# An Fv against a helical face of a Streptomyces protein

An arginine projects from a helix of the target and hydrogen bonds to the backbone of the antibody's third light-chain loop. Around it lies a mostly helical site that mixes nonpolar and charged side chains. The target is a DUF6415 family natural product biosynthesis protein from Streptomyces, possibly a single domain of it.

Target sequence: MTKQSIPSSQPYAVDLTTISHTVNQALELRLSLPEREWTDRTTLKLRGHLATLIGDDIWSIETPQSRALIKEAHALLRDAAQPTEATPPGFAYDYMRSLALATRTTVAVYRLRQVNRDKKSRAAEGER

Starting Fv: VH: EVQLVESGGGLVQPDGSLRLSCAVSGYSIDDIAGLNWIRQTPGKGLEWVASVDRGDIKNYNPSVKGRITISRDGSKNTFYLQMNSLRAEDTAVYYCAKPDDRLGFPDFDVWGQGTLVTVSS VL: DIQLTQSPSSLSASVGDRVTITCRASKSVSYLGAHFSNWYQQKPGRAPKLLIYAASNLESGVPSRFSGSGSGTHFTLTISSLQPEDFATYYCQQSLELPYTFGQGTKVEIK

Modelled complex:
């Protein structure tokens, strides 16, 4: 059984395993808020992950779905959206989780695009 | 090929304990995205029970939290589900299942054959 | 928790029939155009088998007569021409948020 793989022709391999791990940490079911310092550090990781993902050339072919996804990702990454020292811990945690959900969604769409690109390449080679 | 084989099911009395195993072959458990336990009750559907990822992040269905612990042993290439304080509603076939290694959400693409746990008086 | 309700709970059909099964979620399982909905087939005494992931993507090795569609709170699994090996129970599943949940199942039986 074959799942998506990173195409061998990409100049950079996006490390989806590391990104997914950070997402899983952020989205863990919790009864209480984590330490603010941990939330802020995880937010920094997720911001870096999301920026890396949306900067990939796989998005150069736009669809309505990818346009909406990229737009939301940019909105989340703006300096004005980022928590500050004045931001209450609950809101900082909510921002981290919003980033995590957006990052997870971006990974999912990224993978689906890789699969579809591979199918089109194989179909073009096999068509008469 | 990843293959998963559950074991450790059987008959147990209420308030008893049981440990299920999910032996993994074809890959090191350090190289897959994680492992999920899903159970199926007779005449009912499927229920997600617990998960652990590569980084040892663990999640539990609220219905079982506090009674069930998921773990792993890399030297045996095996995941475990420790079940304590067992109740009649825990009677089910228990599956282990692997999420897609590269997606950010679980589509369970490989399953074991299941192991039956029966809790009876 | 996101509840998933399948329709119908069971159906009888003949070989060659077109079969459609629906799954309704209590809240959207779509986010930014991604659909966190999967479909599984289960035969008696066997584990579920993934058929469709992300609403409409056919798993490798699954026959092309299977297809999925939908978004938001409504998803469908279609078998375009039912074969003898397709008599099974079908489940939808959401993976948008924990706890992950499954529909109650749809049993497809031979007429």
């Amino acid at each position: 059984m074959t799942k998506q793989s990173i195409p061998s022709s990409q100049p950079y391999a996006v490390d989806l395993t590391t990104i997914s791990h950070t997402v899983n940490q952020a989205l863990e079911l919790r009864l209480s808020l984590p330490e603010r310092e941990w939330t802020d550090r995880t937010t920094l990781k997720l911001r870096g992950h999301l920026a890396t993902l949306i900067g990939d050339d796989i998005w150069s072919i736009e669809t309505p779905q990818s346009r909406a996804l990229i737009k939301e990702a940019h909105a989340l990454l703006r300096d004005a959206a980022q928590p500050t020292e004045a931001t209450p811990p609950g809101f900082a945690y909510d921002y981290m989780r919003s980033l995590a959900l957006a990052t997870r969604t971006t990974v999912a769409v990224y993978r689906l695009r890789q699969v579809n690109r591979d199918k089109k390449s194989r179909a073009a080679e096999g068509e008469r | 090929e990843v293959q998963l084989v559950e074991s450790g099911g059987g008959l147990v009395q209420p308030d008893g304990s049981l440990r299920l195993s999910c032996a993994v072959s074809g890959y090191s458990i350090d190289d897959i995205a994680g492992l999920n336990w899903i159970r199926q009750t007779p005449g009912k559907g499927l229920e997600w029970v617990a998960s652990v990822d590569r980084g040892d992040i663990k999640n539990y269905n609220p219905s079982v939290k506090g009674r069930i612990t998921i773990s792993r042993d890399g030297s045996k290439n095996t995941f475990y589900l420790q079940m304590n304080s067992l109740r009649a509603e825990d009677t089910a076939v228990y599956y282990c299942a692997k999420p897609d290694d590269r997606l950010g959400f679980p589509d369970f693409d490989v399953w074991g054959q299941g192991t039956l746990v029966t809790v009876s008086s | 928790d996101i509840q998933l309700t399948q329709s119908p709970s069971s159906l009888s059909a003949s070989v060659g029939d077109r079969v459609t099964i629906t799954c309704r979620a209590s809240k959207s399982v779509s986010y930014l155009g991604a659909h966190f909905s999967n479909w599984y087939q289960q035969k008696p005494g066997r584990a579920p088998k993934l058929l469709i992931y992300a609403a409409s993507n056919l798993e490798s090795g699954v026959p092309s007569r299977f297809s999925g569609s939908g978004s938001g709170t409504h998803f469908t699994l279609t078998i375009s021409s039912l074969q003898p090996e397709d008599f099974a129970t079908y489940y939808c599943q959401q993976s948008l948020e924990l706890p992950y949940t499954f529909g109650q199942g749809t049993k497809v039986e031979i007429k």

HC and LC denote the antibody's heavy and light chains, each numbered sequentially. Every structure here, and every gain, loss or tie, is a computed estimate rather than a measurement. Each mutant is built from and compared with the working design, the best one so far.

## The third loops of both chains

Replacing HC Gly104 with Tyr leaves predicted binding about the same. The glycine, in CDR-H3, only grazes target Ser20, Arg104 and Val107. Tyrosine lies against target Leu16, Thr17, Ser20 and Val107 and hydrogen bonds to Thr17. Filling this space evidently is not enough, and glycine stays.

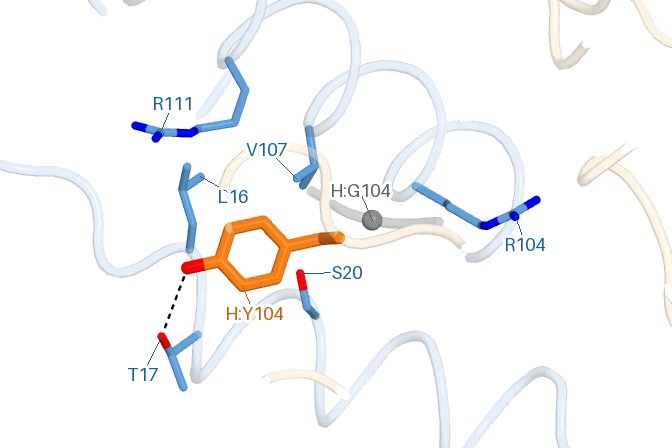
HC Gly104 to Tyr near target Leu16, Thr17, Ser20 and Val107, with the old side chain gray, the new one orange and target residues blue. These views use one predicted model apiece and draw its polar contacts as dashes; the text counts only contacts that most of the models share.

LC Tyr100 to Trp is predicted to boost binding. Either ring at this CDR-L3 position just brushes target Arg104, the arginine that the loop's backbone holds, so the contacts do not explain the gain. Trp100 enters the working design.

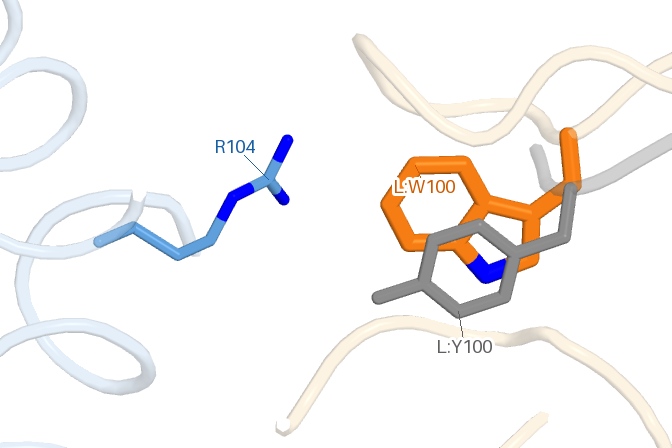
LC Tyr100 to Trp beside target Arg104.

## The surface around target Thr105

With LC Tyr31 to Phe, computed binding is essentially unchanged. Both rings rest on target Leu101, Ala102 and Thr105, and LC Leu32 picks up a contact with Ala102. The hydroxyl appears to contribute little in this design, and the replacement is not adopted.

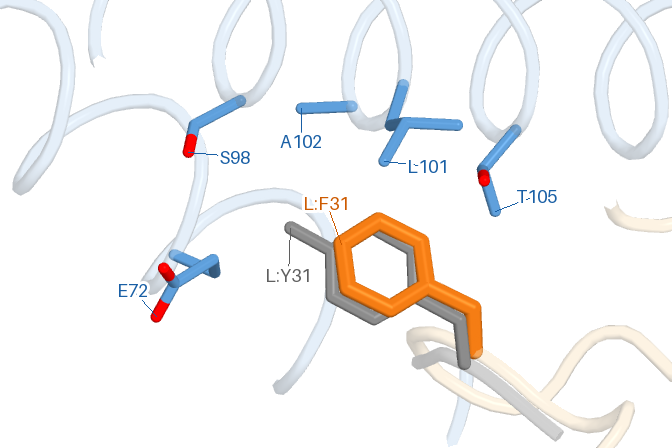
LC Tyr31 to Phe among target Glu72, Leu101, Ala102 and Thr105.

The mutant carrying LC Phe36 to Trp ranks lower. Phenylalanine, in CDR-L1, sits on target Thr105, while the larger indole also reaches Arg104 and Ala108. Elsewhere, HC Leu103 gains a backbone hydrogen bond to target Ser20, and HC Ile57 loses target His21. The extra bulk may shift how the Fv sits.

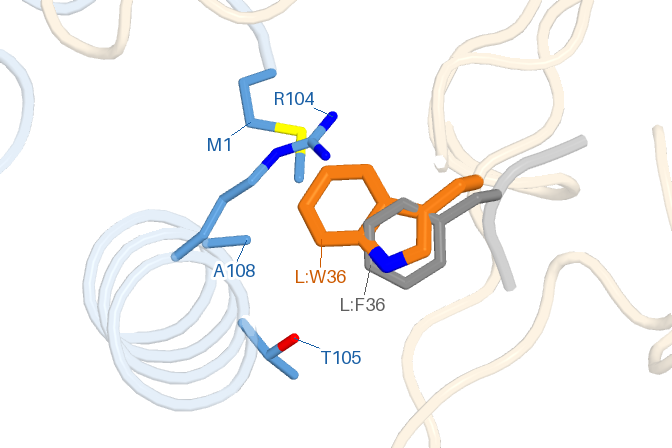
LC Phe36 to Trp against target Arg104, Thr105 and Ala108.

## CDR-H3 and the neighboring light-chain ring

Computed binding goes up with HC Gly104 to Glu. Glycine has no lasting contact here, whereas glutamate lies against target Ser20 and hydrogen bonds to it. Since tyrosine also made a hydrogen bond without benefit, the advantage may come from a negative charge near target Arg111. Glu104 is carried forward.

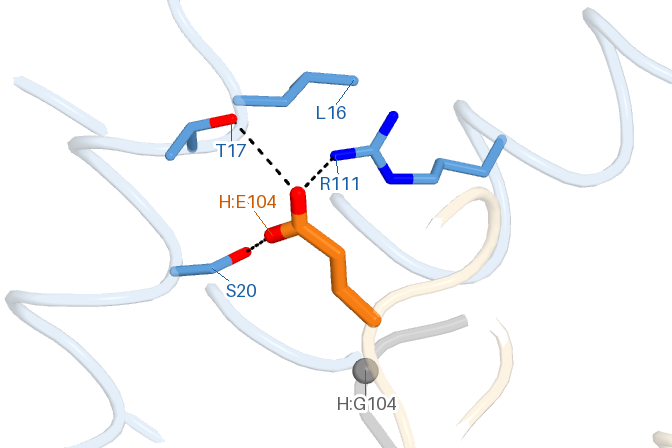
HC Gly104 to Glu near target Thr17, Ser20 and Arg111.

For LC Phe36 to Asn, predicted binding is much weaker. The ring covers target Arg104 and Thr105 in the working design, but the short, polar amide keeps no stable contact. A new contact between HC Ile57 and target Asn24 does not compensate. Together with the tryptophan result, this suggests a space suited to a medium-sized nonpolar ring.

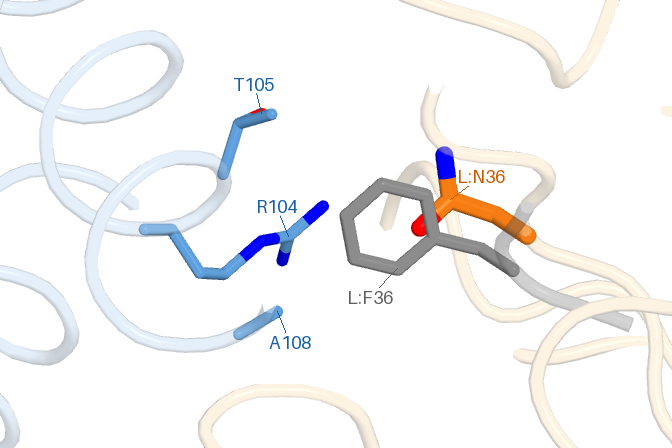
LC Phe36 to Asn facing target Arg104, Thr105 and Ala108.

HC Arg102 to Ser has a negative predicted effect. Arginine leans on target Val115, and its backbone hydrogen bonds to target Arg111. Serine loses both interactions and only skims Arg111. Despite the like charges, the long side chain seems useful, perhaps because its packing positions the backbone.

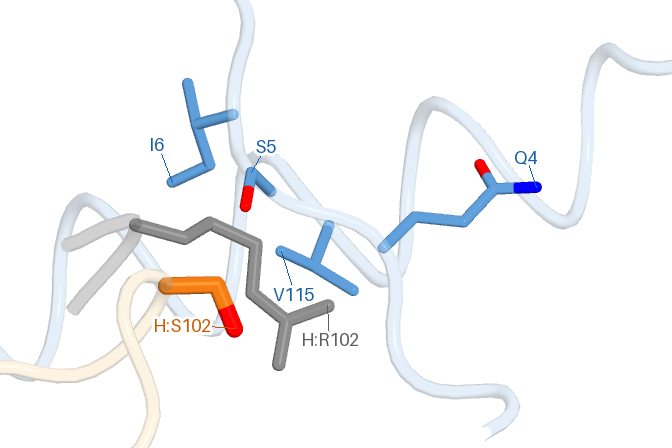
HC Arg102 to Ser with target Gln4, Ser5, Ile6 and Val115.

## Between the helices and at their edges

Predicted binding is stronger with LC Leu32 to Met. Leucine touches target Leu69 and Glu72; methionine keeps these and extends to Ala102 and Thr105. Its flexible, unbranched chain plausibly fits better between the helices. Other contacts appear too: LC Tyr31 with target Glu72, LC Leu96 with target Leu101, and HC Ile57 with target Asn24. The working design takes on Met32.

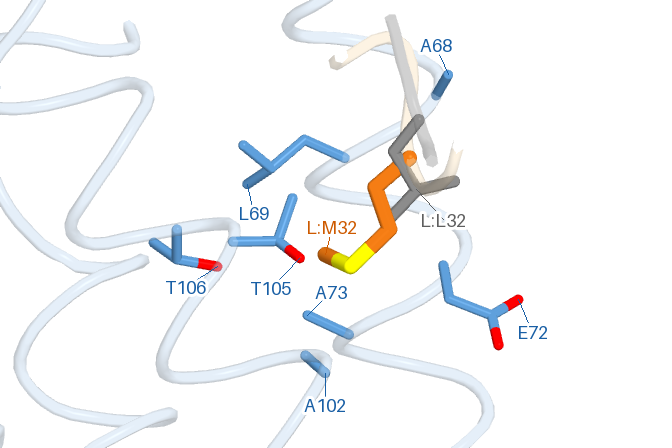
LC Leu32 to Met amid target Leu69, Glu72, Ala102 and Thr105.

HC Arg54 to Glu ranks far lower. This CDR-H2 arginine makes only glancing contact with target Thr17, and glutamate makes none that persists. The larger losses lie elsewhere: HC Asp53 and Leu103 stop packing against target Asn24 and Arg111, respectively, and HC Arg102 loses its backbone bond to Arg111. Reversing the charge beside Asp53 may unsettle the heavy-chain loops.

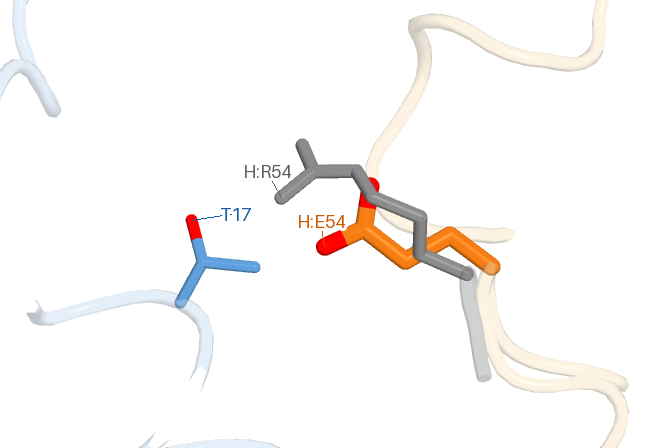
HC Arg54 to Glu near target Thr17.

LC Gly33 to Phe is predicted to diminish binding greatly. Glycine's backbone hydrogen bonds to target Gln65, and phenylalanine trades that bond for packing against Gln65 and Ala68. LC Tyr31 loses both its packing and its hydrogen bond with target Glu72, and HC Arg102 leaves target Val115. The ring probably forces CDR-L1 out of place.

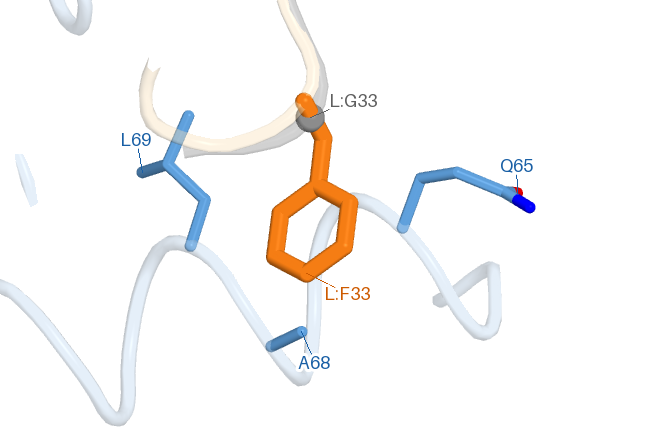
LC Gly33 to Phe beside target Gln65, Ala68 and Leu69.

With HC Leu103 to Asp, computed binding goes down sharply. Leucine nestles against target Arg111 and Leu112, but the mutant cannot be placed reliably, so its contacts are unknown. A likely reading is that this spot needs nonpolar surface, even next to an arginine, whose side chain is partly hydrocarbon.

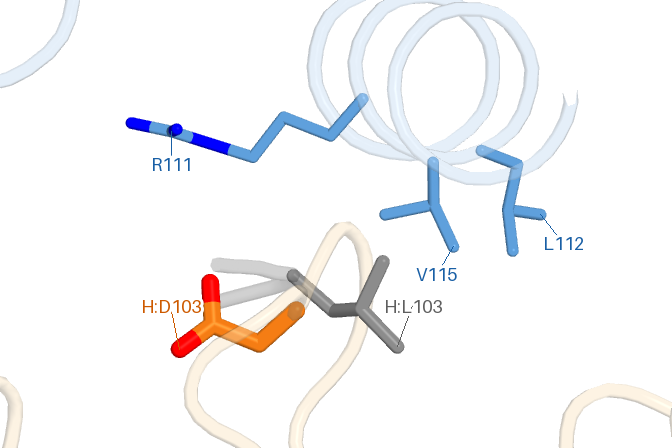
HC Leu103 to Asp, overlaid on the working design's pose, with target Arg111, Leu112 and Val115.

## The light-chain loops

LC Phe36 to Trp, now made in the design containing HC Glu104 and LC Met32, ranks lower. The indole adds target Ala108 to phenylalanine's contacts with Arg104 and Thr105, but LC Tyr31 loses its hydrogen bond to target Glu72. As before, a wider footprint comes with a loss elsewhere, consistent with crowding.

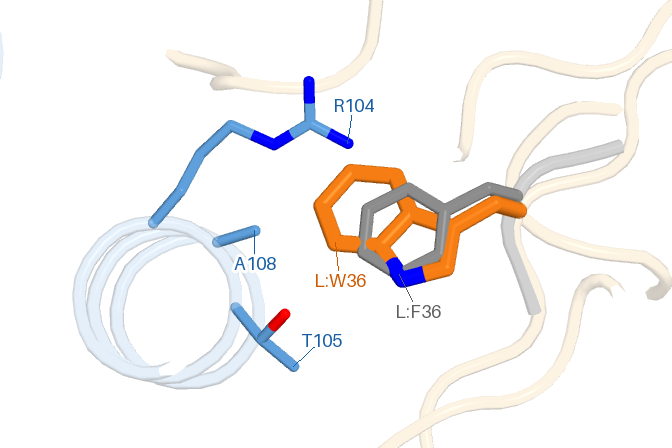
LC Phe36 to Trp with target Arg104, Thr105 and Ala108.

In this same background, LC Tyr31 to Phe gives weaker predicted binding. The ring still covers target Leu101, Ala102 and Thr105, and LC Met32 gains target Ala73, but the hydrogen bond and packing with Glu72 disappear. Tyr31 had no such bond when this replacement was neutral, so the hydroxyl seems to matter once it has a partner.

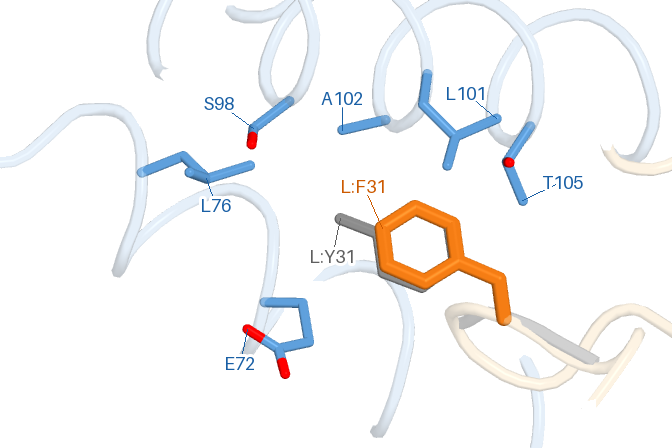
LC Tyr31 to Phe near target Glu72, Leu76, Leu101 and Thr105.

The predicted effect of LC Gly33 to Ala is negative. Alanine preserves the backbone bond to target Gln65 and adds packing there, yet LC Tyr31 again loses its bond to target Glu72. Even a methyl group appears to disturb this loop, though less than a phenyl ring does.

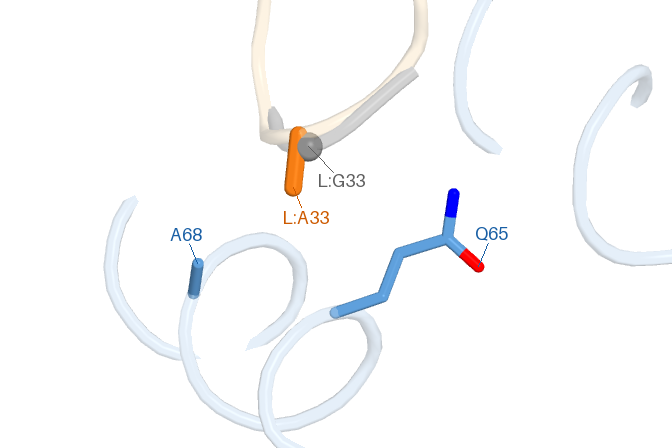
LC Gly33 to Ala beside target Gln65 and Ala68.

LC Leu96 to Phe ranks about level with the working design. Both residues contact target Leu101 and keep the backbone hydrogen bond to target Arg104, although HC Asp53 no longer packs against target Asn24. A bond made by the backbone can tolerate a different side chain, and leucine is retained.

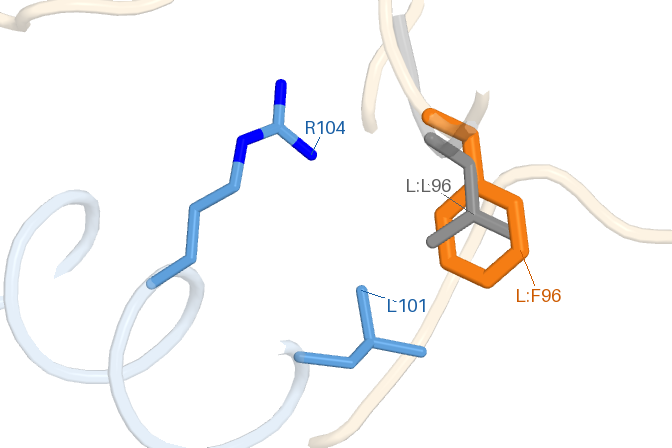
LC Leu96 to Phe with target Leu101 and Arg104.

## The whole interface

The best design combines LC Tyr100 to Trp, HC Gly104 to Glu and LC Leu32 to Met. It ranks far higher than the starting Fv, and its interface is predicted with confidence.

Final Fv: VH: EVQLVESGGGLVQPDGSLRLSCAVSGYSIDDIAGLNWIRQTPGKGLEWVASVDRGDIKNYNPSVKGRITISRDGSKNTFYLQMNSLRAEDTAVYYCAKPDDRLEFPDFDVWGQGTLVTVSS VL: DIQLTQSPSSLSASVGDRVTITCRASKSVSYMGAHFSNWYQQKPGRAPKLLIYAASNLESGVPSRFSGSGSGTHFTLTISSLQPEDFATYYCQQSLELPWTFGQGTKVEIK

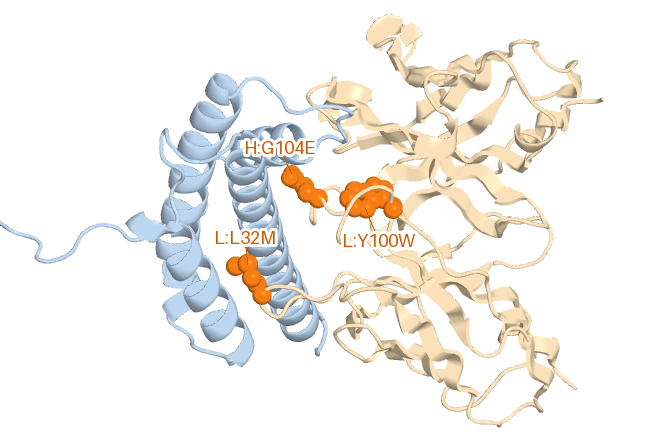
The final complex, with the target pale blue, the Fv pale orange and side chains that differ from the start as orange spheres.

On the light chain, the predictions favor close nonpolar packing around target Thr105: tyrosine at LC 31, whose hydroxyl reaches Glu72, flexible methionine at LC 32 and phenylalanine at LC 36. Glycine suits LC 33, next to target Gln65. The backbones of LC Ser95 and Leu96 hold target Arg104, with leucine or phenylalanine acceptable at LC 96. Tryptophan is preferred at LC 100, for reasons that remain unclear.

On the heavy chain, they favor surrounding target Arg111 with the backbone of HC Arg102, the nonpolar side chain of HC Leu103 and the carboxylate of HC Glu104. In the final model, that glutamate forms a salt bridge with Arg111 and a hydrogen bond to Ser20. HC Asp53, Ile57 and Asn59, none of them varied, cover the target from His21 to Leu29.

The predictions argue against acidic residues at HC 54 or 103, serine at HC 102, added bulk at LC 33, and either an oversized ring or a small polar group at LC 36. They also discourage added contacts that cost the bond between LC Tyr31 and target Glu72.